# Fitting a minibinder to a Streptomyces SUKH-3 domain

The surface covered by the binder combines aromatic side chains, exposed backbone and charged residues, most of them acidic. It belongs to a SUKH-3 domain-containing protein from Streptomyces xiamenensis, and the binder is a helical miniprotein of 92 residues. Nothing here is measured in a laboratory: structures and outcomes alike are computed predictions.

Target sequence: MPKEISPSDIDSWLIDNGWSTERDIGEKAERLIEEVAQESRRLGFEIQPFPTASQVIHSYGLLELRYPNRENSFLKMDPGFLYDGEAEEVAALAEGLKTRLFPIGYEPGEESTVLVAEDGRIFYLHFTGGYLAGDNLREAFAKRLKGGLLPDAEDFFVE

Starting binder: MVKLLKGEDIKEAVEEVKKEFRERRKKKGPSEALKEIAEELKEGLNEGLKELLDKEMDKLIYISNKYGFDDESIEFNLEMIVQKIMREQEKQ

Backbone model:
């Protein structure tokens, strides 16, 4: 049972799930981004894209990233809000962190949303609270594949 | 099992709680198993943490029924609740 996840392990996992270094879903990414922004405005919140979010969605959007050794667990790279009030929670988390956040996917069956920050940090929003998933997407993937505890997002709030 | 949450490494406590859930699921439905786990987890918690635990466990029971979670999904959410409660306890 590997407890260490190498960069090549991440690449292999991503490639096995349909990713490639040249991947760009083009106009589909722009539609996904626009739908989130429109929905957030409809709900009274300004959740707007930024370059890091756009880059992630262009590269990873619409992938279903299946976790090894779990048949029903995966990350669906489908930006959006899962439930009523989530946009408000995202906005509150962004305010505490003093950065913009944008949804990039979710984990079905855990009712958890994955968010990217302007600086590339990845946050995990669960009904119990927010968590720092990683300092960048690759680290977040590695930590998720390895498993283990994640720091509370509140530990990174800016005063 | 002496106090599921008392003085334990969070990782170890999570594994013990998940094990307890699996044992109860052999004879009971998910909601009943979770309610019994919630009562056991309250042992040693102050009133504020008991209220937080009830809120989080009630939410898990609700979404589990609404969305038809399998046991693996319930265990993941239960792990997150245990982590939350233990960290809040450490802050006090």
């Amino acid at each position: 049972m590997p407890k260490e996840i190498s960069p090549s392990d991440i690449d292999s996992w991503l490639i096995d799930n349909g990713w490639s270094t040249e991947r760009d879903i083009g106009e589909k990414a722009e539609r996904l981004i626009e739908e989130v922004a429109q929905e957030s405005r409809r709900l009274g919140f300004e959740i707007q894209p930024f370059p890091t979010a756009s880059q992630v969605i262009h590269s990873y959007g619409l992938l279903e990233l299946r976790y090894p050794n779990r048949e029903n667990s995966f990350l669906k790279m489908d930006p959006g809000f899962l439930y009523d009030g989530e946009a408000e929670e995202v906005a509150a988390l962004a305010e505490g962190l003093k950065t913009r956040l944008f949804p990039i996917g979710y984990e079905p069956g855990e009712e958890s949303t994955v968010l990217v920050a302007e600086d590339g940090r990845i946050f995990y929003l669960h009904f119990t609270g927010g968590y720092l998933a990683g300092d960048n997407l690759r680290e977040a993937f590695a930590k998720r594949l390895k498993g283990g505890l994640l720091p509370d997002a509140e530990d990174f709030f800016v005063e | 099992m002496v106090k599921l949450l008392k003085g334990e490494d969070i990782k170890e406590a999570v594994e013990e709680v998940k094990k307890e859930f699996r044992e109860r699921r052999k004879k009971k439905g998910p909601s009943e198993a979770l309610k019994e786990i919630a009562e056991e987890l309250k042992e040693g918690l102050n009133e504020g943490l008991k209220e937080l635990l009830d809120k989080e466990m009630d939410k898990l029971i609700y979404i589990s029924n609404k969305y038809g979670f399998d046991d693996e999904s319930i265990e993941f959410n239960l792990e997150m609740i245990v982590q939350k409660i233990m960290r809040e306890q450490e802050k006090q």

At the outset, the binder's third and fourth helices flank the target's Phe127. The fourth also runs past target Tyr124, His126 and Tyr131 toward Asp152, while the first reaches target Leu149. Each round mutates the parent sequence, the best design so far, and is compared with it. Mutations carry forward only where stated.

## 1. K11I and I81H

K11I with I81H ranks far worse than the parent sequence. In binder helix 1, Ile11 leans on target Leu149, which lysine only grazed. In helix 4, His81 meets target Thr128 instead of Phe127, and binder Glu56 loses both. Disturbed nonpolar packing around Phe127 may be responsible, though neither mutation is tested alone.

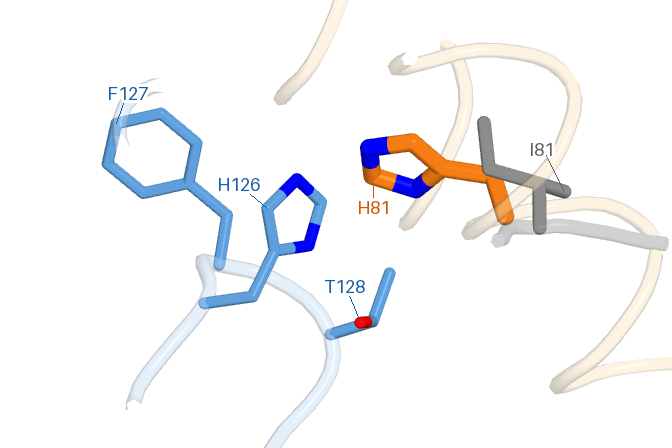
I81H near target His126, Phe127 and Thr128, with the old side chain gray, the new one orange and target residues blue. The close-ups each come from a single predicted structure, whose polar contacts are dashed; only those that persist from model to model count as bonds in the text.

## 2. E56V and K84I

Together, E56V and K84I are expected to hurt greatly. Val56, in binder helix 3, keeps glutamate's contacts with target Phe127 and Thr128. Ile84, in helix 4, still touches Thr128 but cannot make lysine's hydrogen bond to its backbone. Losing that amine is one possible cause.

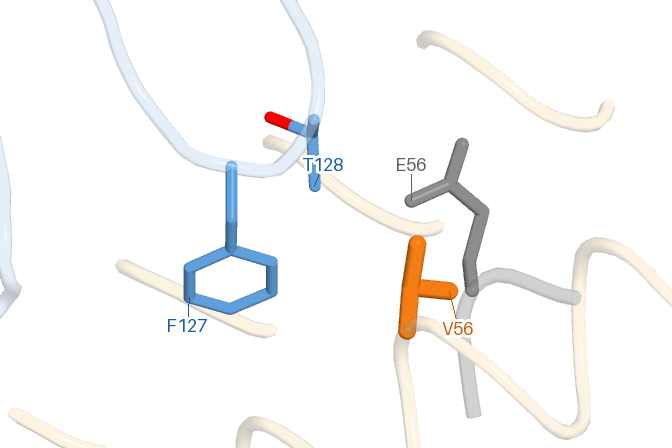
E56V beside target Phe127 and Thr128.

## 3. N77M

With N77M, the design ranks far worse. Asn77, in binder helix 4, hydrogen-bonds to target His126 and rests against Phe127. The methionine variant cannot be placed reliably, so its contacts are unknown, but a longer, nonpolar side chain probably suits this polar partner poorly.

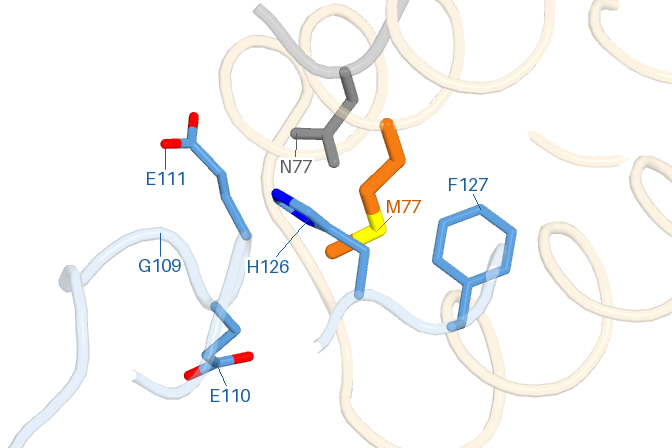
N77M near target Glu110, Glu111, His126 and Phe127.

## 4. E56F and I63L

E56F and I63L rank better and enter the parent sequence. Both lie in binder helix 3. Phe56 keeps the contacts with target Phe127 and Thr128, while Leu63 retains Phe127 and adds Glu111. Binder Lys84 exchanges its backbone hydrogen bond for contact with target Tyr131 and a salt bridge to Asp152. An aromatic ring plausibly suits Phe127 better than a carboxylate does, but the gain belongs to the pair.

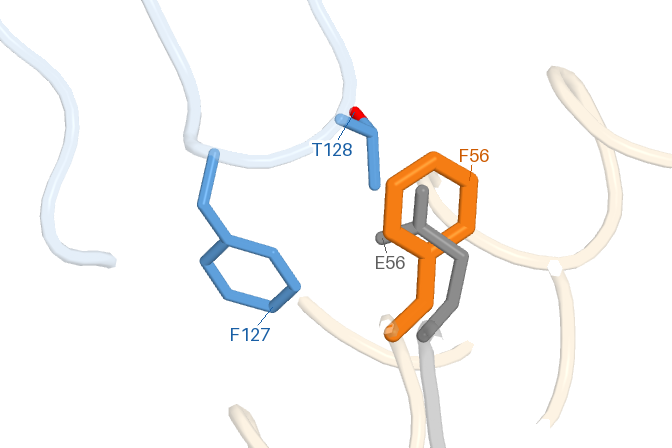
E56F beside target Phe127 and Thr128.

## 5. I81M and K84E

A large drop in rank follows I81M and K84E, both in binder helix 4. Met81 preserves the contact with target Phe127. Glu84 gives up target Thr128 and Tyr131 and replaces the salt bridge to Asp152 with a close approach of negative charges. Repulsion is the likelier explanation, although methionine may contribute.

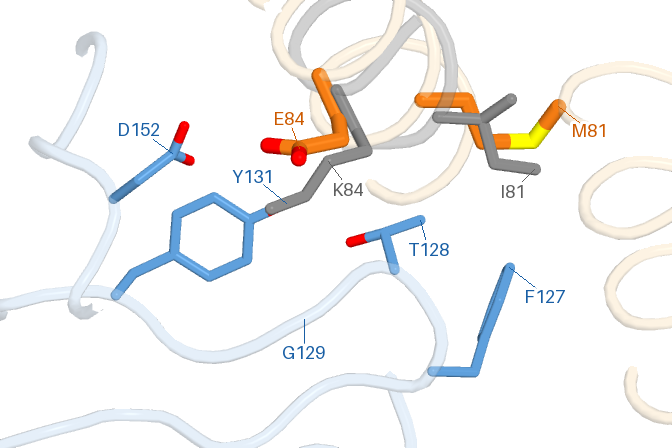
I81M and K84E near target Phe127, Thr128, Tyr131 and Asp152.

## 6. M80F and R87M

The combination of M80F and R87M is expected to hurt. In binder helix 4, Phe80 adds target Tyr124 to methionine's partners, His126 and Tyr131. Met87 loses arginine's salt bridge to target Asp152 and its hydrogen bond to the Leu150 backbone. Those losses may outweigh the extra packing, but this round cannot separate the effects.

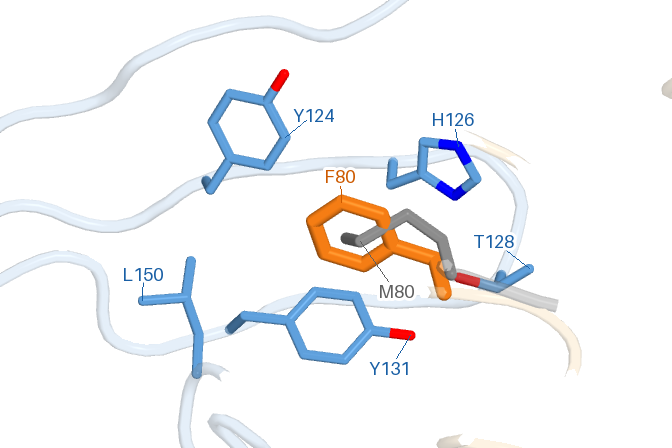
M80F among target Tyr124, His126, Tyr131 and Leu150.

## 7. F76K

F76K leaves the ranking about level, and the parent sequence stays. Like phenylalanine, Lys76 in binder helix 4 lies against target Glu110, but it brings positive charge near target Arg70, whose salt bridge to binder Glu72 disappears. Lysine's long hydrocarbon stem may substitute adequately for the ring.

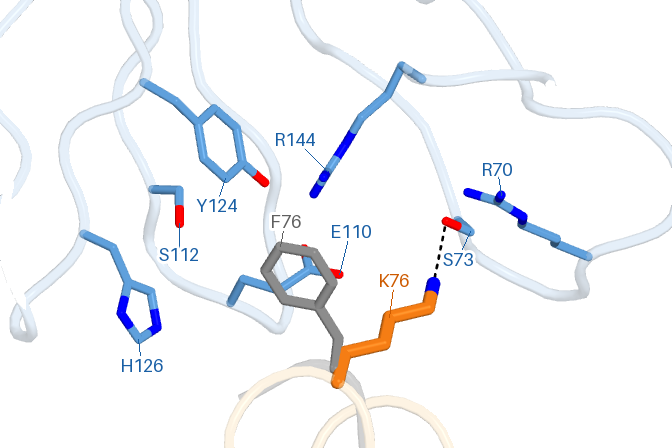
F76K near target Arg70, Glu110, Tyr124 and Arg144.

## 8. L60S

L60S is expected to hurt severely. In binder helix 3, leucine and serine alike only brush target Phe127, yet binder Phe56 loses target Thr128, and binder Phe69 loses Gly109 and Glu111. These indirect changes suggest that leucine supports the binder's own packing.

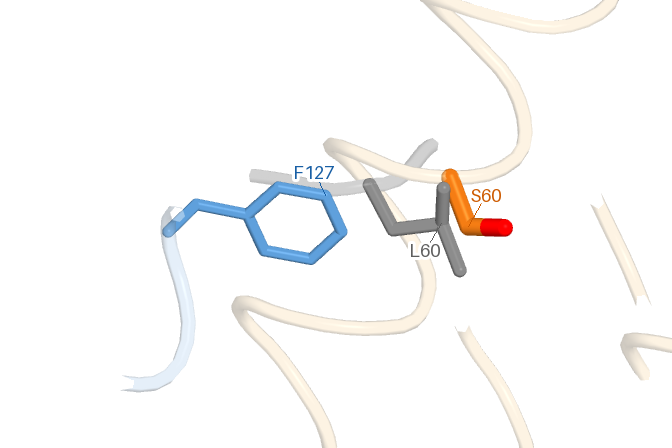
L60S beside target Phe127.

## 9. K84Y

The K84Y variant ranks worse. The binder's tyrosine keeps target Thr128 but forfeits lysine's contact with Tyr131 and its salt bridge to Asp152. This lone mutation supports a preference for positive charge, consistent with the poorer designs carrying isoleucine or glutamate here.

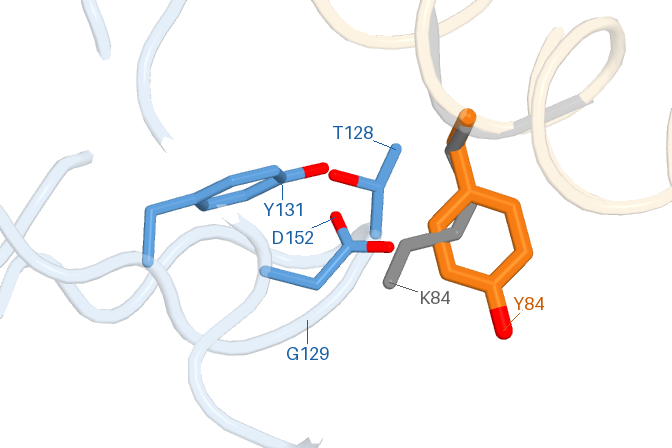
K84Y near target Thr128, Tyr131 and Asp152.

## 10. L60T

L60T puts the design far below the parent sequence. Binder Thr60 gains a hydrogen bond to target Glu111, which leucine could not make. However, binder Phe56 loses target Thr128, Leu63 loses Phe127, and Phe69 loses Gly109. As with serine, a small polar residue seems unable to replace leucine's hydrophobic bulk.

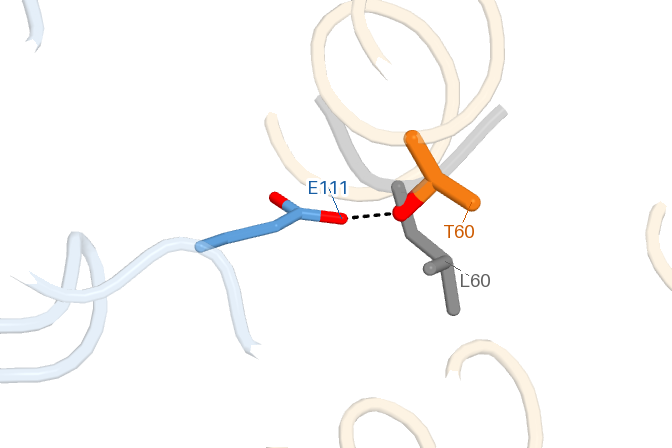
L60T near target Glu111, with the old binder laid onto the new pose.

## 11. M80F

On its own, M80F is expected to help, and it joins the parent sequence. Binder Phe80 keeps target His126 and Tyr131 and adds Tyr124 and Leu150, so a broad ring appears to fill this aromatic patch better than methionine. Elsewhere, binder Val14 reaches target Leu149 and binder Lys59 pairs with Glu111, though some polar contacts lapse. The result implicates R87M in the decline of round 6.

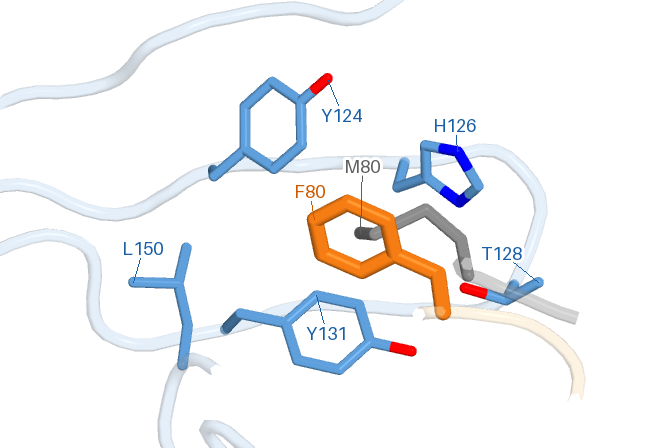
M80F with target Tyr124, His126, Tyr131 and Leu150.

## 12. Q83N

Q83N ranks worse. Gln83, in binder helix 4, hydrogen-bonds to the backbone of target Leu150, whereas asparagine only rests against Leu149. The amide is the same, but a chain one carbon shorter probably cannot reach. Binder Arg87 picks up a bond to that backbone without restoring the rank.

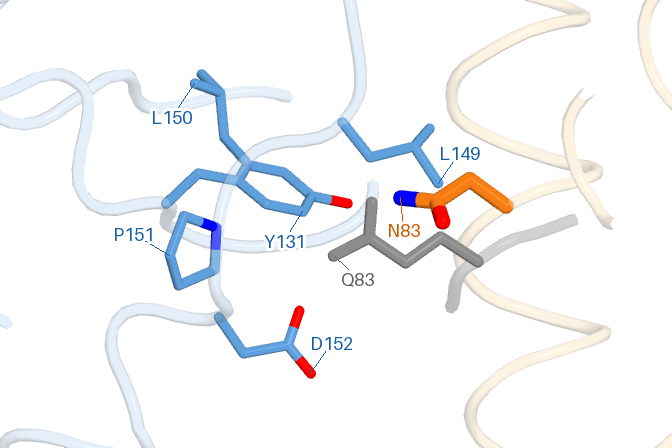
Q83N near target Leu149, Leu150 and Asp152.

## 13. I10F

A large penalty is predicted for I10F. In binder helix 1, phenylalanine presses against target Leu149, which isoleucine hardly reached. Meanwhile binder Val14 loses Leu149, Lys59 loses its bridge to target Glu111, and Leu63 loses Glu110. The bulkier ring may disturb how the helices sit together.

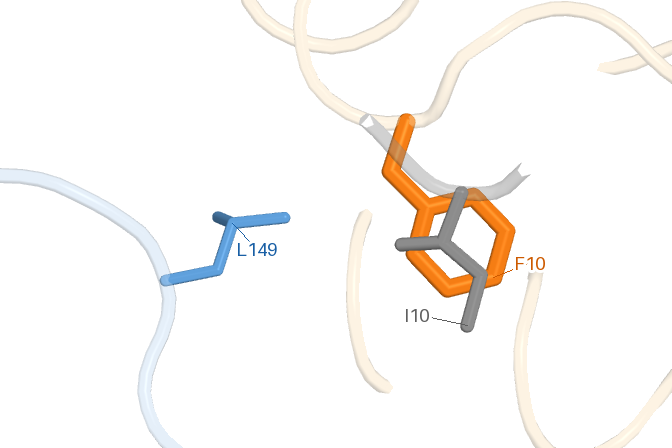
I10F beside target Leu149.

## 14. D70P

D70P is expected to hurt. Asp70, in the binder loop between helices 3 and 4, only skims target Arg70 and Glu71, and proline makes no lasting contact. Binder Val14 and Phe80 lose target Leu149 and Leu150, respectively. The local contacts explain little; proline may constrain the loop unfavorably.

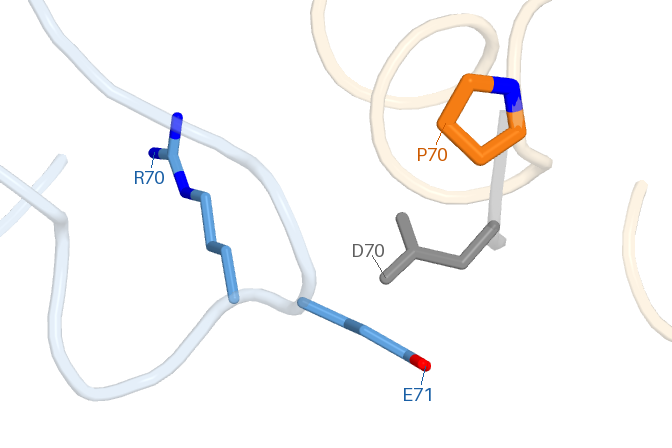
D70P near target Arg70 and Glu71.

## 15. K59F and F69L

Pairing K59F with F69L lowers the rank. In binder helix 3, Phe59 keeps target Phe127 but cannot form lysine's salt bridge to Glu111. In the following loop, Leu69 loses phenylalanine's contact with target Gly109. Either loss could account for the decline.

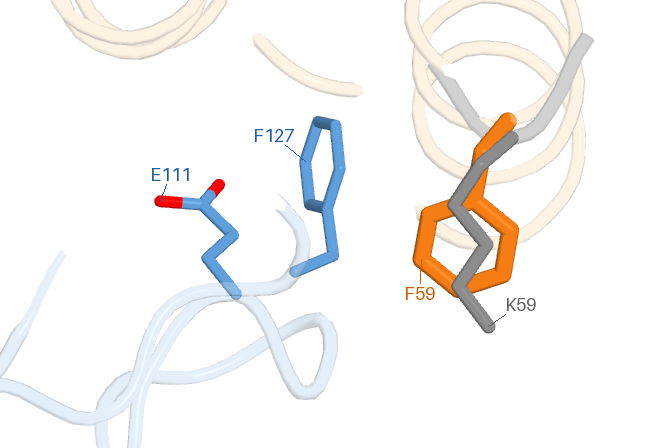
K59F near target Glu111 and Phe127.

## 16. K11W and R87Q

K11W and R87Q together rank far worse. Binder Trp11 extends the contact with target Leu149 to Gly148. Binder Gln87 hydrogen-bonds to the target's Leu150 backbone but gives up arginine's salt bridges to Asp152 and Asp155. Lost charge pairing, added bulk in helix 1, or both may be responsible.

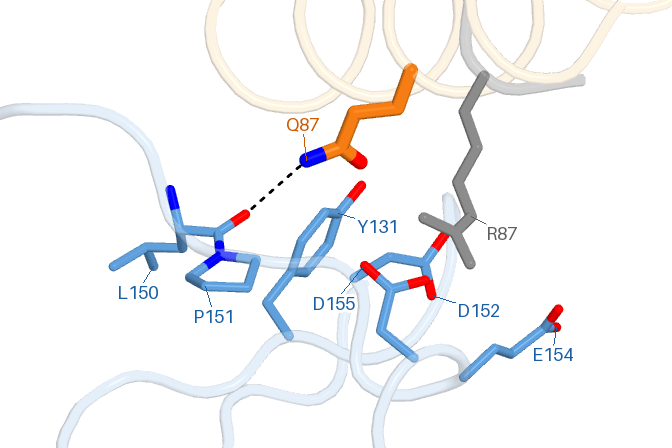
R87Q near target Leu150, Asp152, Glu154 and Asp155.

## 17. V14Q and R87M

V14Q with R87M is expected to hurt. Gln14, in binder helix 1, keeps only faint contact with target Leu149, against which valine nestled. Binder Met87 loses the bridges to target Asp152 and Asp155. The pose also shifts, and binder Lys59 and Lys66 part from target Glu111. The decline fits a preference for arginine at 87, without isolating it.

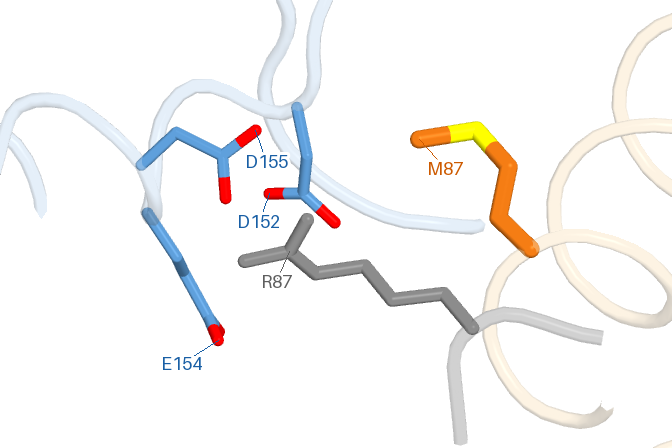
R87M near target Asp152, Glu154 and Asp155.

## The resulting design

The best design comes from round 11 and carries E56F, I63L and M80F. It ranks far better than the start, and its interface is predicted with confidence.

Final binder: MVKLLKGEDIKEAVEEVKKEFRERRKKKGPSEALKEIAEELKEGLNEGLKELLDKFMDKLIYLSNKYGFDDESIEFNLEFIVQKIMREQEKQ

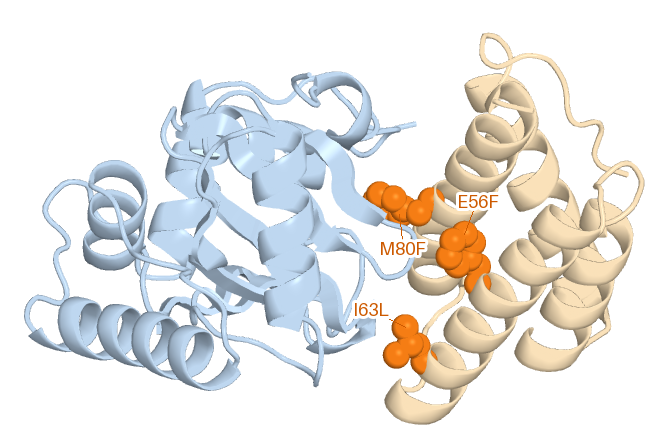
The final complex, with the target pale blue, the binder pale orange and side chains that differ from the start as orange spheres.

## What this target wants from a binder

The predictions favor a hydrophobic center. Binder Phe56, Leu63 and Ile81 surround target Phe127, while binder Phe80 meets target Tyr124, His126, Tyr131 and Leu150. Of these binder residues, only Phe80 is shown to help on its own. Binder Leu60 appears to need its nonpolar bulk despite making little direct contact.

They also favor amides of the right length, with binder Asn77 bonding to target His126 and binder Gln83 to the Leu150 backbone. Acidic patches appear to prefer positive partners: binder Lys84 and Arg87 at target Asp152, with Arg87 also reaching Asp155, and, less certainly, binder Lys59 at target Glu111. Binder position 76 accepts either phenylalanine or lysine in the one comparison made.

The changes to avoid, on these predictions, are small polar residues at binder position 60, methionine at 77, a shorter amide at 83, loss of positive charge at 84 or 87, proline at 70 and phenylalanine at 10. An added contact is a poor guide by itself, since several designs gain one and still rank far worse.